The target was a winged helix-turn-helix transcriptional regulator from Limosilactobacillus.

Target sequence: MTKNYFISYNFLIHAVSGKWKPSIICALGLKERRYGELKRYFDDLYRVHVSEKVLTEELNQLINDQLVKRTGYPVVPPKVVYSLTADGLRMKKILIEMAEFSEELVASGKVTDVSFENGAAEMKELSHQQDIHTGND

Starting sequence of the 94-residue minibinder: SKMRVYRRLYYYEVAIDAIKEKNRAVAEKYAPAFGFAKKRLIMIVGGDPKLIARVEAVLDLILKAAAKKAGVDLSKVKDDGLSDAELAARYGNH

The predicted pose of the binder on its target:
Amino acid sequence: MTKNYFISYNFLIHAVSGKWKPSIICALGLKERRYGELKRYFDDLYRVHVSEKVLTEELNQLINDQLVKRTGYPVVPPKVVYSLTADGLRMKKILIEMAEFSEELVASGKVTDVSFENGAAEMKELSHQQDIHTGND
Amino acid sequence: SKMRVYRRLYYYEVAIDAIKEKNRAVAEKYAPAFGFAKKRLIMIVGGDPKLIARVEAVLDLILKAAAKKAGVDLSKVKDDGLSDAELAARYGNH
């Protein structure tokens, strides 16, 4: 049986590619939230203004990817809450493992600088500096 | 101790605020990584000291990089603006 790791991981990378997507998943993993609760959680936690347009776009993308569920309740006034699906909860566990690995890389001195500007050259330079080409040496 | 970690959390918040004051765009670009790591530290306060230190190292790296880009001198950031009681109230109920 042939493993399809390379194809399958591309879907996961795409599904969490977004400024706030990992944070949305983790916040909803703590409890279900109304949109206003999620926005306040981000404003309080990050200490910067979080664009409603970007947050809404990324939340909708997570819903479309079936990692987040929007549930409407038939009450007055209407109540809409967001929560993780079963797959969203699994994705949260994966994200926490990725965070743990990053912590180990930083603590070991293997990662000494970061940049979050959309400079592909900056990310490539950091990756190449960490890529030890033992076969070429 | 928990109080050392609460004081460190406060320092991180004051530092990112100083970065935001100097260069809001830089603060916004680093905010997702900062907030994620800060929440992680809050959730593990009082736990394994080795894990706490690893998460603090990540926050230190994020802030060092952001401060460099924003032109902020982190050595001038003060963490004494809240009492221990105020810190416990801010971070002790996660």
């Amino acid at each position: 049986m042939t493993k399809n790791y390379f194809i399958s991981y591309n879907f996961l990378i795409h599904a969490v590619s977004g400024k706030w997507k990992p944070s949305i998943i983790c916040a909803l993993g703590l409890k279900e939230r109304r949109y206003g609760e999620l926005k306040r959680y981000f404003d309080d936690l990050y200490r910067v203004h979080v664009s409603e347009k970007v947050l809404t776009e990324e939340l909708n993308q997570l819903i479309n990817d079936q990692l987040v569920k929007r549930t409407g309740y038939p009450v007055v006034p209407p109540k809409v809450v967001y929560s993780l699906t079963a797959d969203g909860l699994r994705m949260k566990k994966i994200l926490i493992e990725m965070a743990e690995f990053s912590e180990e890389l930083v603590a070991s001195g293997k990662v000494t600088d970061v940049s979050f500007e959309n400079g592909a050259a900056e990310m490539k330079e950091l990756s190449h500096q960490q890529d030890i080409h033992t076969g070429n040496d | 101790s928990k109080m050392r970690v609460y004081r460190r959390l406060y320092y991180y918040e004051v530092a990112i605020d100083a970065i935001k004051e100097k260069n809001r765009a830089v603060a916004e670009k680093y905010a997702p990584a900062f907030g994620f790591a800060k929440k992680r530290l809050i959730m593990i306060v009082g736990g394994d000291p080795k894990l706490i230190a690893r998460v603090e190292a990540v926050l230190d790296l994020i802030l060092k990089a952001a401060a460099k880009k924003a032109g902020v001198d982190l050595s001038k950031v003060k963490d004494d603006g809240l009492s221990d009681a105020e810190l416990a109230a801010r971070y002790g109920n996660h």

All structures and outcomes here came from computational prediction, with none measured in an assay.

Variant 1 introduced L61V into helix 3 of the binder, where leucine lay against target V106, T112, D113 and V114. The predicted outcome for binding was a decline, and the starting design remained the baseline. The variant could not be placed reliably on the target, but the shorter valine may have failed to span this patch.

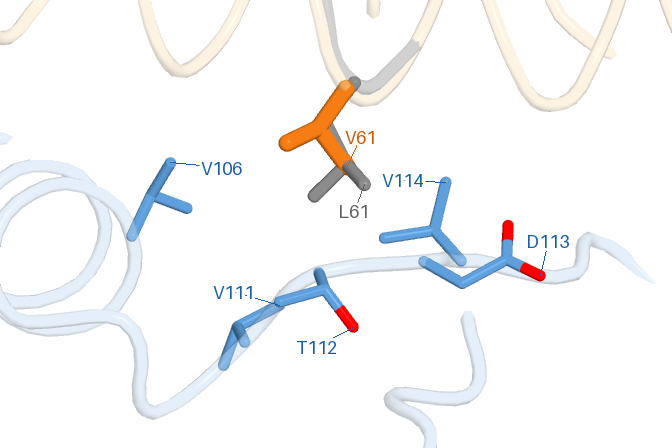
L61V beside target V106 and V111 to V114, with the old side chain gray, the new one orange and target residues blue. These views use one predicted model apiece and draw its polar contacts as dashes; some don't hold up in repeat predictions, and the text doesn't count them.

Variant 2 combined P32Y and R40N in helix 2. The proline had touched target K19 and W20, while the arginine formed salt bridges with target E100 and E103. The verdict was greatly reduced predicted binding. No dependable pose emerged. Lost charge pairing or a poorly accommodated tyrosine could have been responsible.

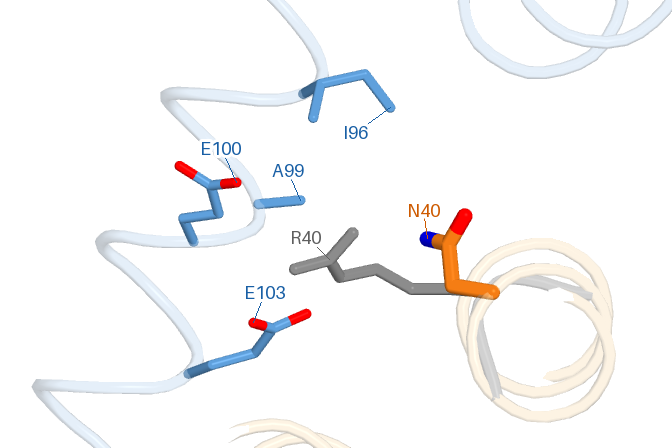
R40N, overlaid on the earlier design's pose, near target I96, A99, E100 and E103.

Variant 3 carried E13D, shortening a helix 1 glutamate that rested against target R47 and paired with its charge. Relative to the baseline, predicted binding improved, and the mutation was kept. Aspartate still touched R47 but lacked the salt bridge, so the contacts did not explain the gain.

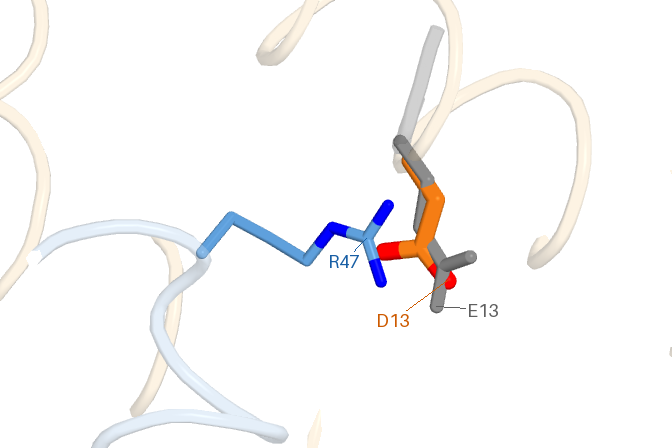
E13D beside target R47.

In variant 4, K39L replaced a helix 2 lysine lying against target Y41 and L45. The mutation was predicted to be highly favorable for binding and joined the baseline. Leucine retained both contacts and added target S23, C26 and A27. Nearby, binder F36 reached target S23, binder M43 met target C26, and binder K38 hydrogen-bonded to the backbone of target D44. This largely nonpolar site probably suited leucine because it could be filled without burying a charge.

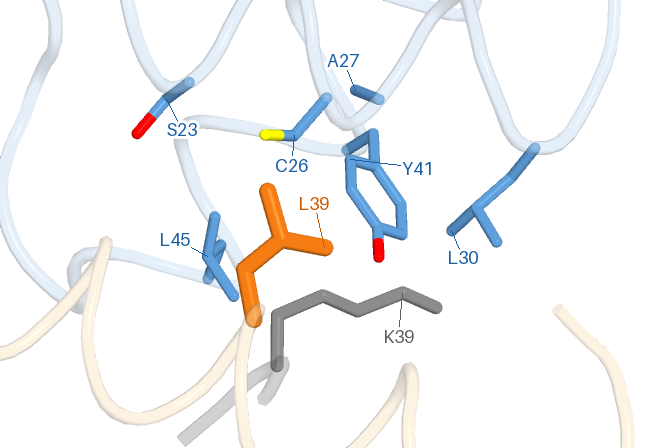
K39L among target S23, C26, A27, L30, Y41 and L45.

Variant 5 placed H94F at the binder's C terminus, where histidine contacted target L30. Against the baseline, computed binding was roughly equivalent, and histidine stayed. Phenylalanine leaned on target Y41 instead, apparently trading one peripheral contact for another.

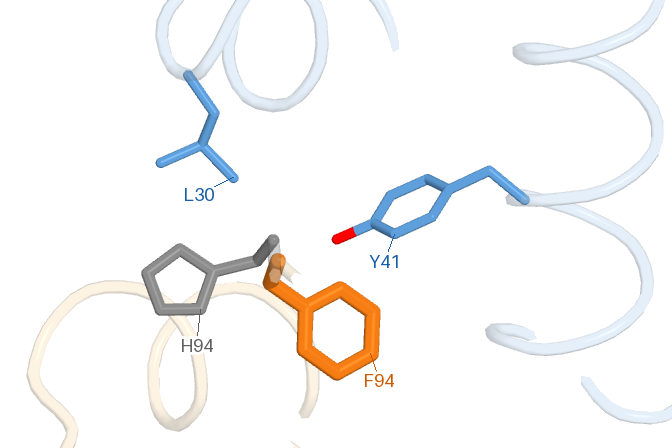
H94F near target L30 and Y41.

Variant 6 introduced I42T in helix 2, where isoleucine only grazed target Y41 and L45. The predicted outcome was essentially no change in binding, and the baseline stood. Threonine made no persistent contact, and the bond from binder K38 to target D44 disappeared, as did the contact of binder M43 with target L30. The isoleucine seemed to contribute little.

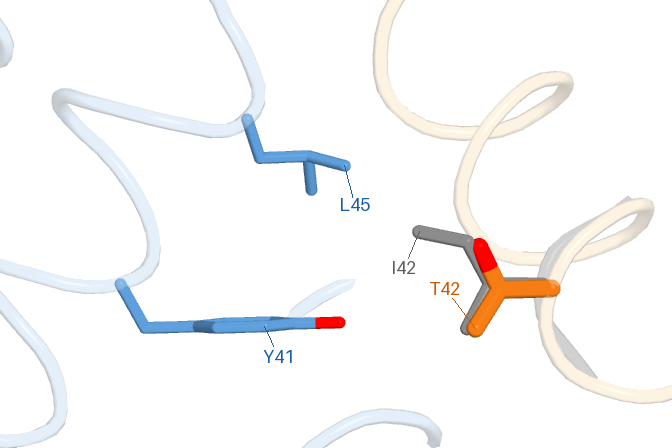
I42T near target Y41 and L45.

Variant 7 paired P32E with A65Q. The proline sat against target K19 and W20, and the helix 3 alanine scarcely reached target D113 and V114. The verdict was improved predicted binding, and both mutations entered the baseline. Glutamate kept only the K19 contact, whereas glutamine lay along D113 and V114 and hydrogen-bonded to the target backbone at T112 and V114. Gripping this loop plausibly outweighed contacts lost with target F116, although neither mutation was tested alone.

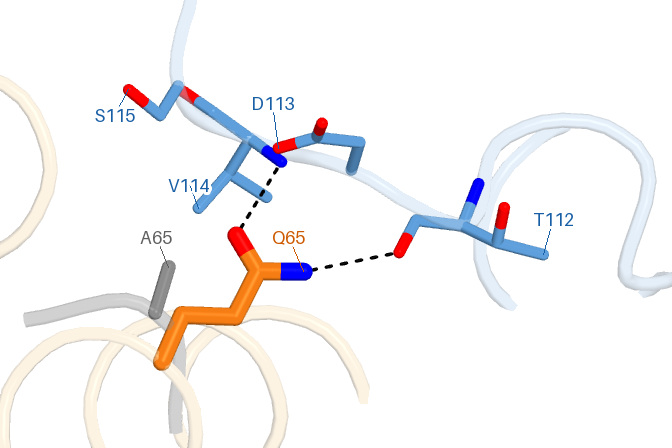
A65Q beside target T112, D113, V114 and S115.

Variant 8 carried K29R, at a helix 2 lysine that formed a salt bridge with target E117. Relative to the baseline, modelled binding remained about the same, and lysine was retained. Arginine found no stable partner, suggesting that this salt bridge was dispensable.

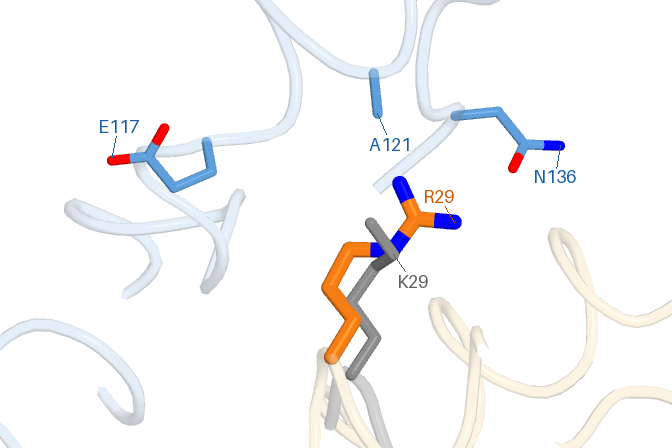
K29R with target E117, A121 and N136.

Variant 9 combined K38W and Q65N. Both original side chains hydrogen-bonded to the target backbone, the helix 2 lysine at D44 and L45 and the glutamine at T112 and V114. The pair was predicted to be highly unfavorable for binding. The pose was too uncertain to assign contacts. Tryptophan may have been too bulky to mimic lysine, or asparagine too short to reach the loop.

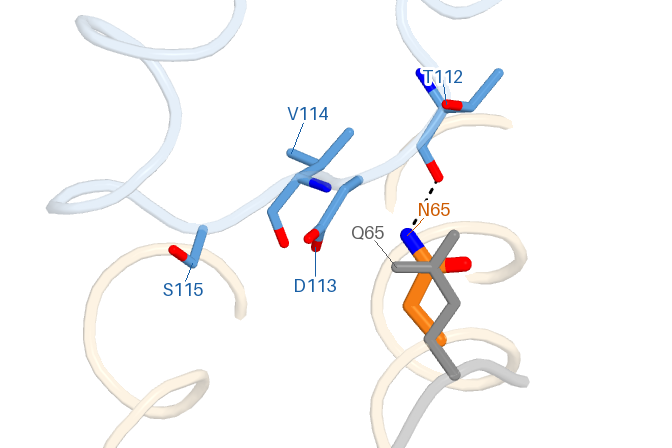
Q65N with target T112 to S115.

In variant 10, G35Y replaced a helix 2 glycine that lightly brushed target L45 and Y46. Against the baseline, computed binding was much weaker. Tyrosine contacted target W20, Y46 and V48 and bonded to the Y46 backbone, but binder I16 lost target R47, and binder E28 and A31 lost V48. The ring probably wedged apart surfaces that glycine had let approach closely.

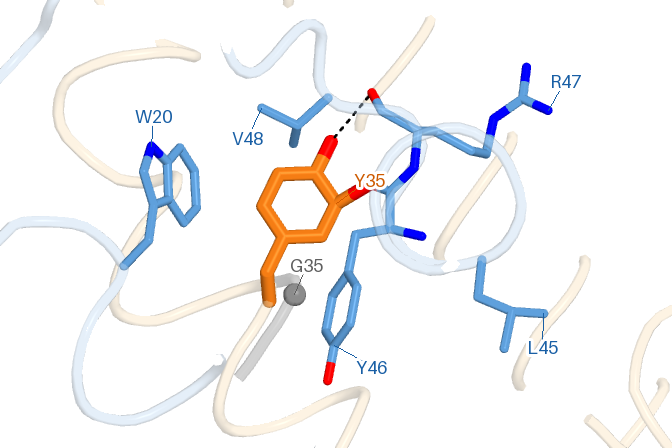
G35Y among target W20 and L45 to V48.

Variant 11 introduced G35W at the same glycine, next to target L45 and Y46. The predicted outcome for binding was a steep decline. Tryptophan touched target K19, W20, Y46 and V48, while the same neighboring contacts vanished as with tyrosine. Both results suggested that there was too little room for a ring, whatever contacts it made itself.

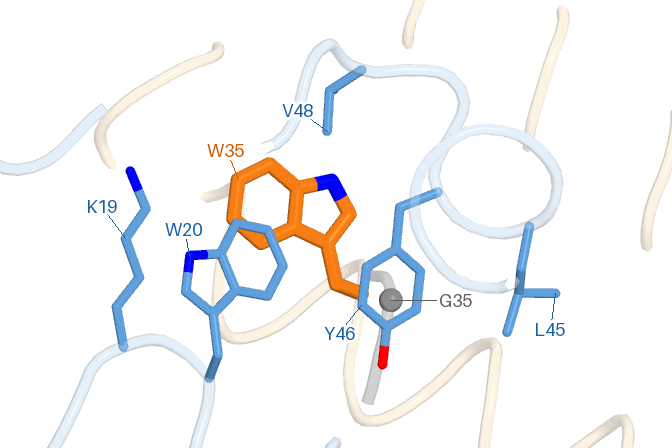
G35W among target K19, W20, L45, Y46 and V48.

Variant 12 carried K38W alone, removing the lysine that bonded to the backbone of target D44 and L45. The verdict was sharply reduced predicted binding. Tryptophan still touched L45 but formed neither hydrogen bond, and binder L39 lost its own L45 contact. Lysine's amine likely suited the exposed carbonyls at the end of this target helix. This mutation could thus account for variant 9, leaving the effect of Q65N unresolved.

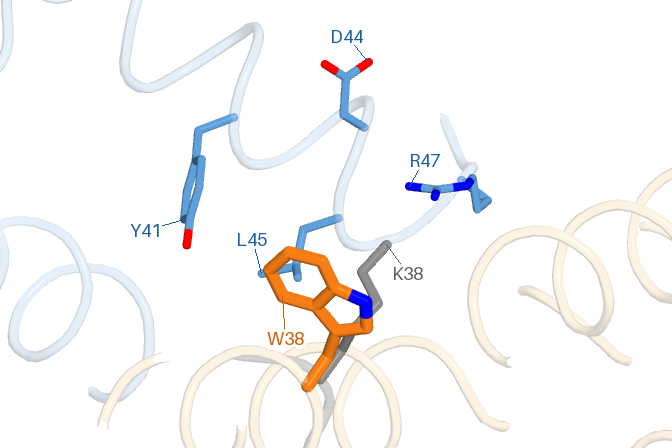
K38W near target Y41, D44, L45 and R47.

Variant 13 joined V58N with R90N. The helix 3 valine rested on target E103 and V106, and the helix 4 arginine sat near the like charge of target R47. Relative to the baseline, predicted binding deteriorated. Binder N58 kept only V106, and binder N90 had no lasting contact. Making a packing position polar may have cost more than any relief of repulsion, though the two effects were not separated.

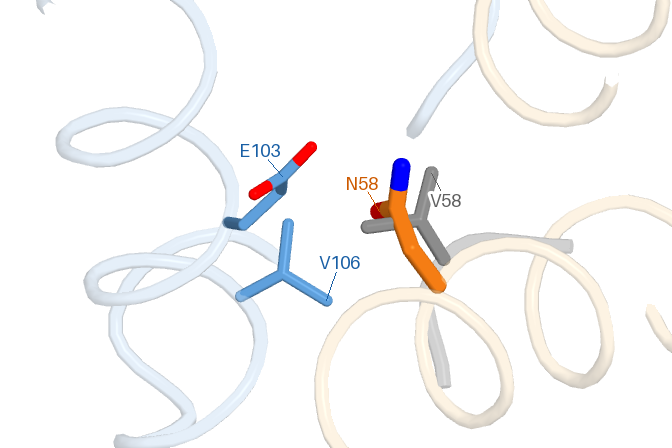
V58N beside target E103 and V106.

In variant 14, F36H altered a helix 2 ring nestled against target P22, S23 and C26. The mutation was predicted to be unfavorable for binding. Histidine instead hydrogen-bonded to target S23 and Y46 and leaned on the latter. These polar interactions apparently did not repay the loss of hydrophobic packing.

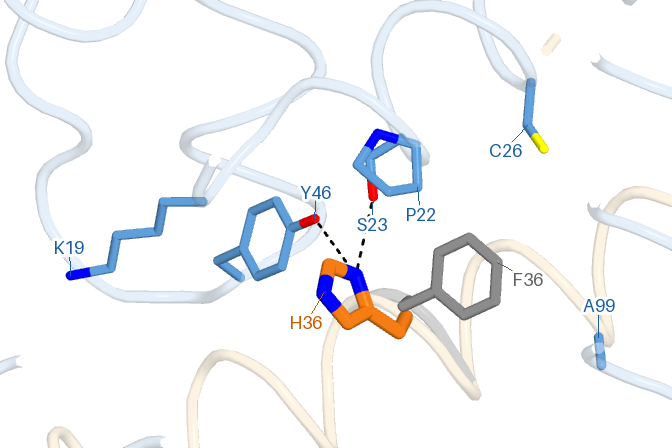
F36H among target P22, S23, C26 and Y46.

Variant 15 combined A31V, at a helix 2 alanine touching target V48, with Q65A, at the glutamine bonded to target T112 and V114. Against the baseline, modelled binding was weaker. Valine only skimmed target Y46 and V48, and alanine lost the backbone bonds. This was consistent with a useful role for glutamine, although a poor valine fit could also have contributed.

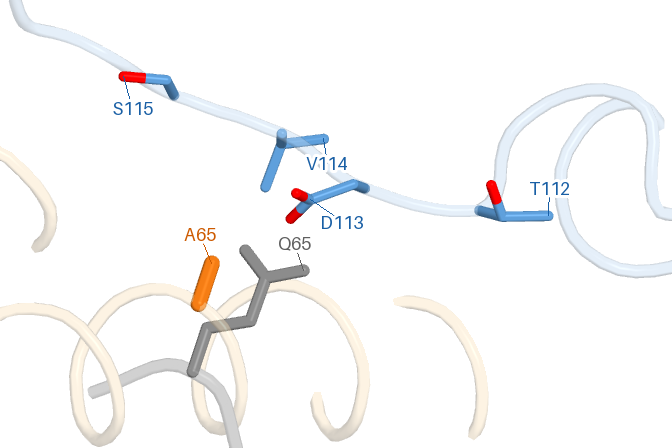
Q65A beside target T112 to S115.

Variant 16 introduced G35I and L61Y. The glycine had bordered target L45 and Y46, and the leucine contacted target T112 and V114. The predicted outcome for binding was a large decline. Isoleucine met target W20, F42 and Y46, while tyrosine kept leucine's contacts, added target V106 and bonded to the T112 backbone. However, binder E28 lost target V48, and binder K38 lost its bond to target D44. Crowding at binder position 35 was again a likely cause, but tyrosine's share was unknown.

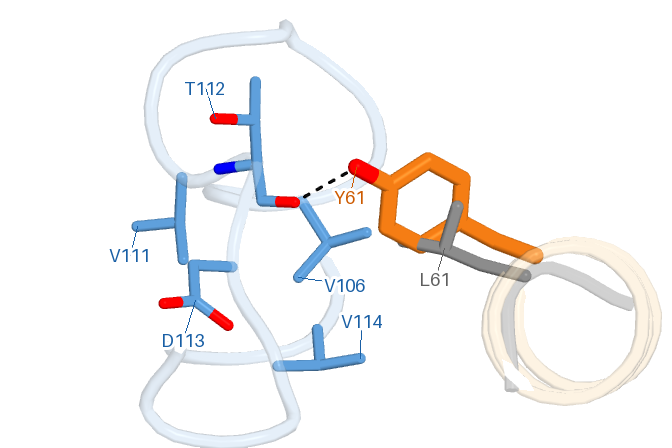
L61Y near target V106 and V111 to V114.

Variant 17 paired K29P with H94L. The lysine had been salt-bridged to target E117, and the histidine lay at the fringe of target L30, R33 and Y41. The verdict was greatly reduced predicted binding. Proline held no contact with the target, and leucine settled against Y41. Since earlier substitutions at both positions were tolerated, disruption of helix 2 by proline seemed the likeliest explanation, though it was not tested alone.

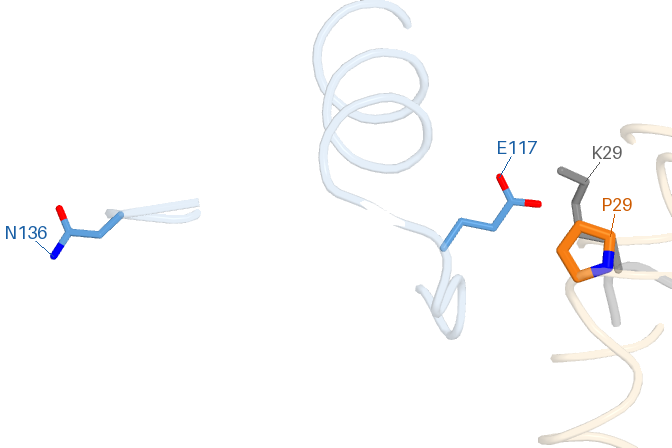
K29P with target E117 and N136.

The best design overall was variant 7, which carried E13D, P32E, K39L and A65Q. Its interface was modelled with confidence, and its predicted binding was far better than that of the start.

Final sequence: SKMRVYRRLYYYDVAIDAIKEKNRAVAEKYAEAFGFAKLRLIMIVGGDPKLIARVEAVLDLILKQAAKKAGVDLSKVKDDGLSDAELAARYGNH

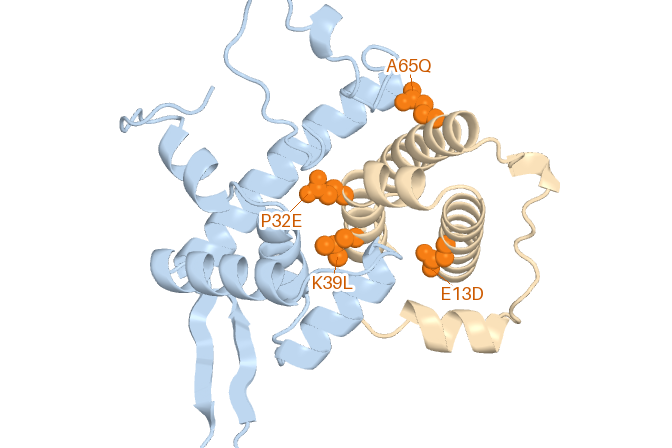
The final complex, with the target pale blue, the binder pale orange and side chains that differ from the start as orange spheres.

Against this target, the predictions favored a hydrophobic center on binder helix 2, with leucine at 39 facing target C26, Y41 and L45 and phenylalanine at 36 facing target P22, S23 and C26. Beside it, they favored glycine at binder position 35 for close approach and lysine at 38 to reach the target backbone. On helix 3, leucine at 61 outperformed valine against the target loop around V114. Support for binder V58, Q65 and E32, and for binder R40 opposite target E100 and E103, came only from paired mutations. Aspartate was preferred to glutamate at binder position 13, near target R47, while binder positions 29, 42 and 94 each tolerated a substitution. The changes to avoid in the binder, according to the predictions, were bulk at 35, tryptophan at 38, lysine at 39, histidine at 36 and probably proline at 29.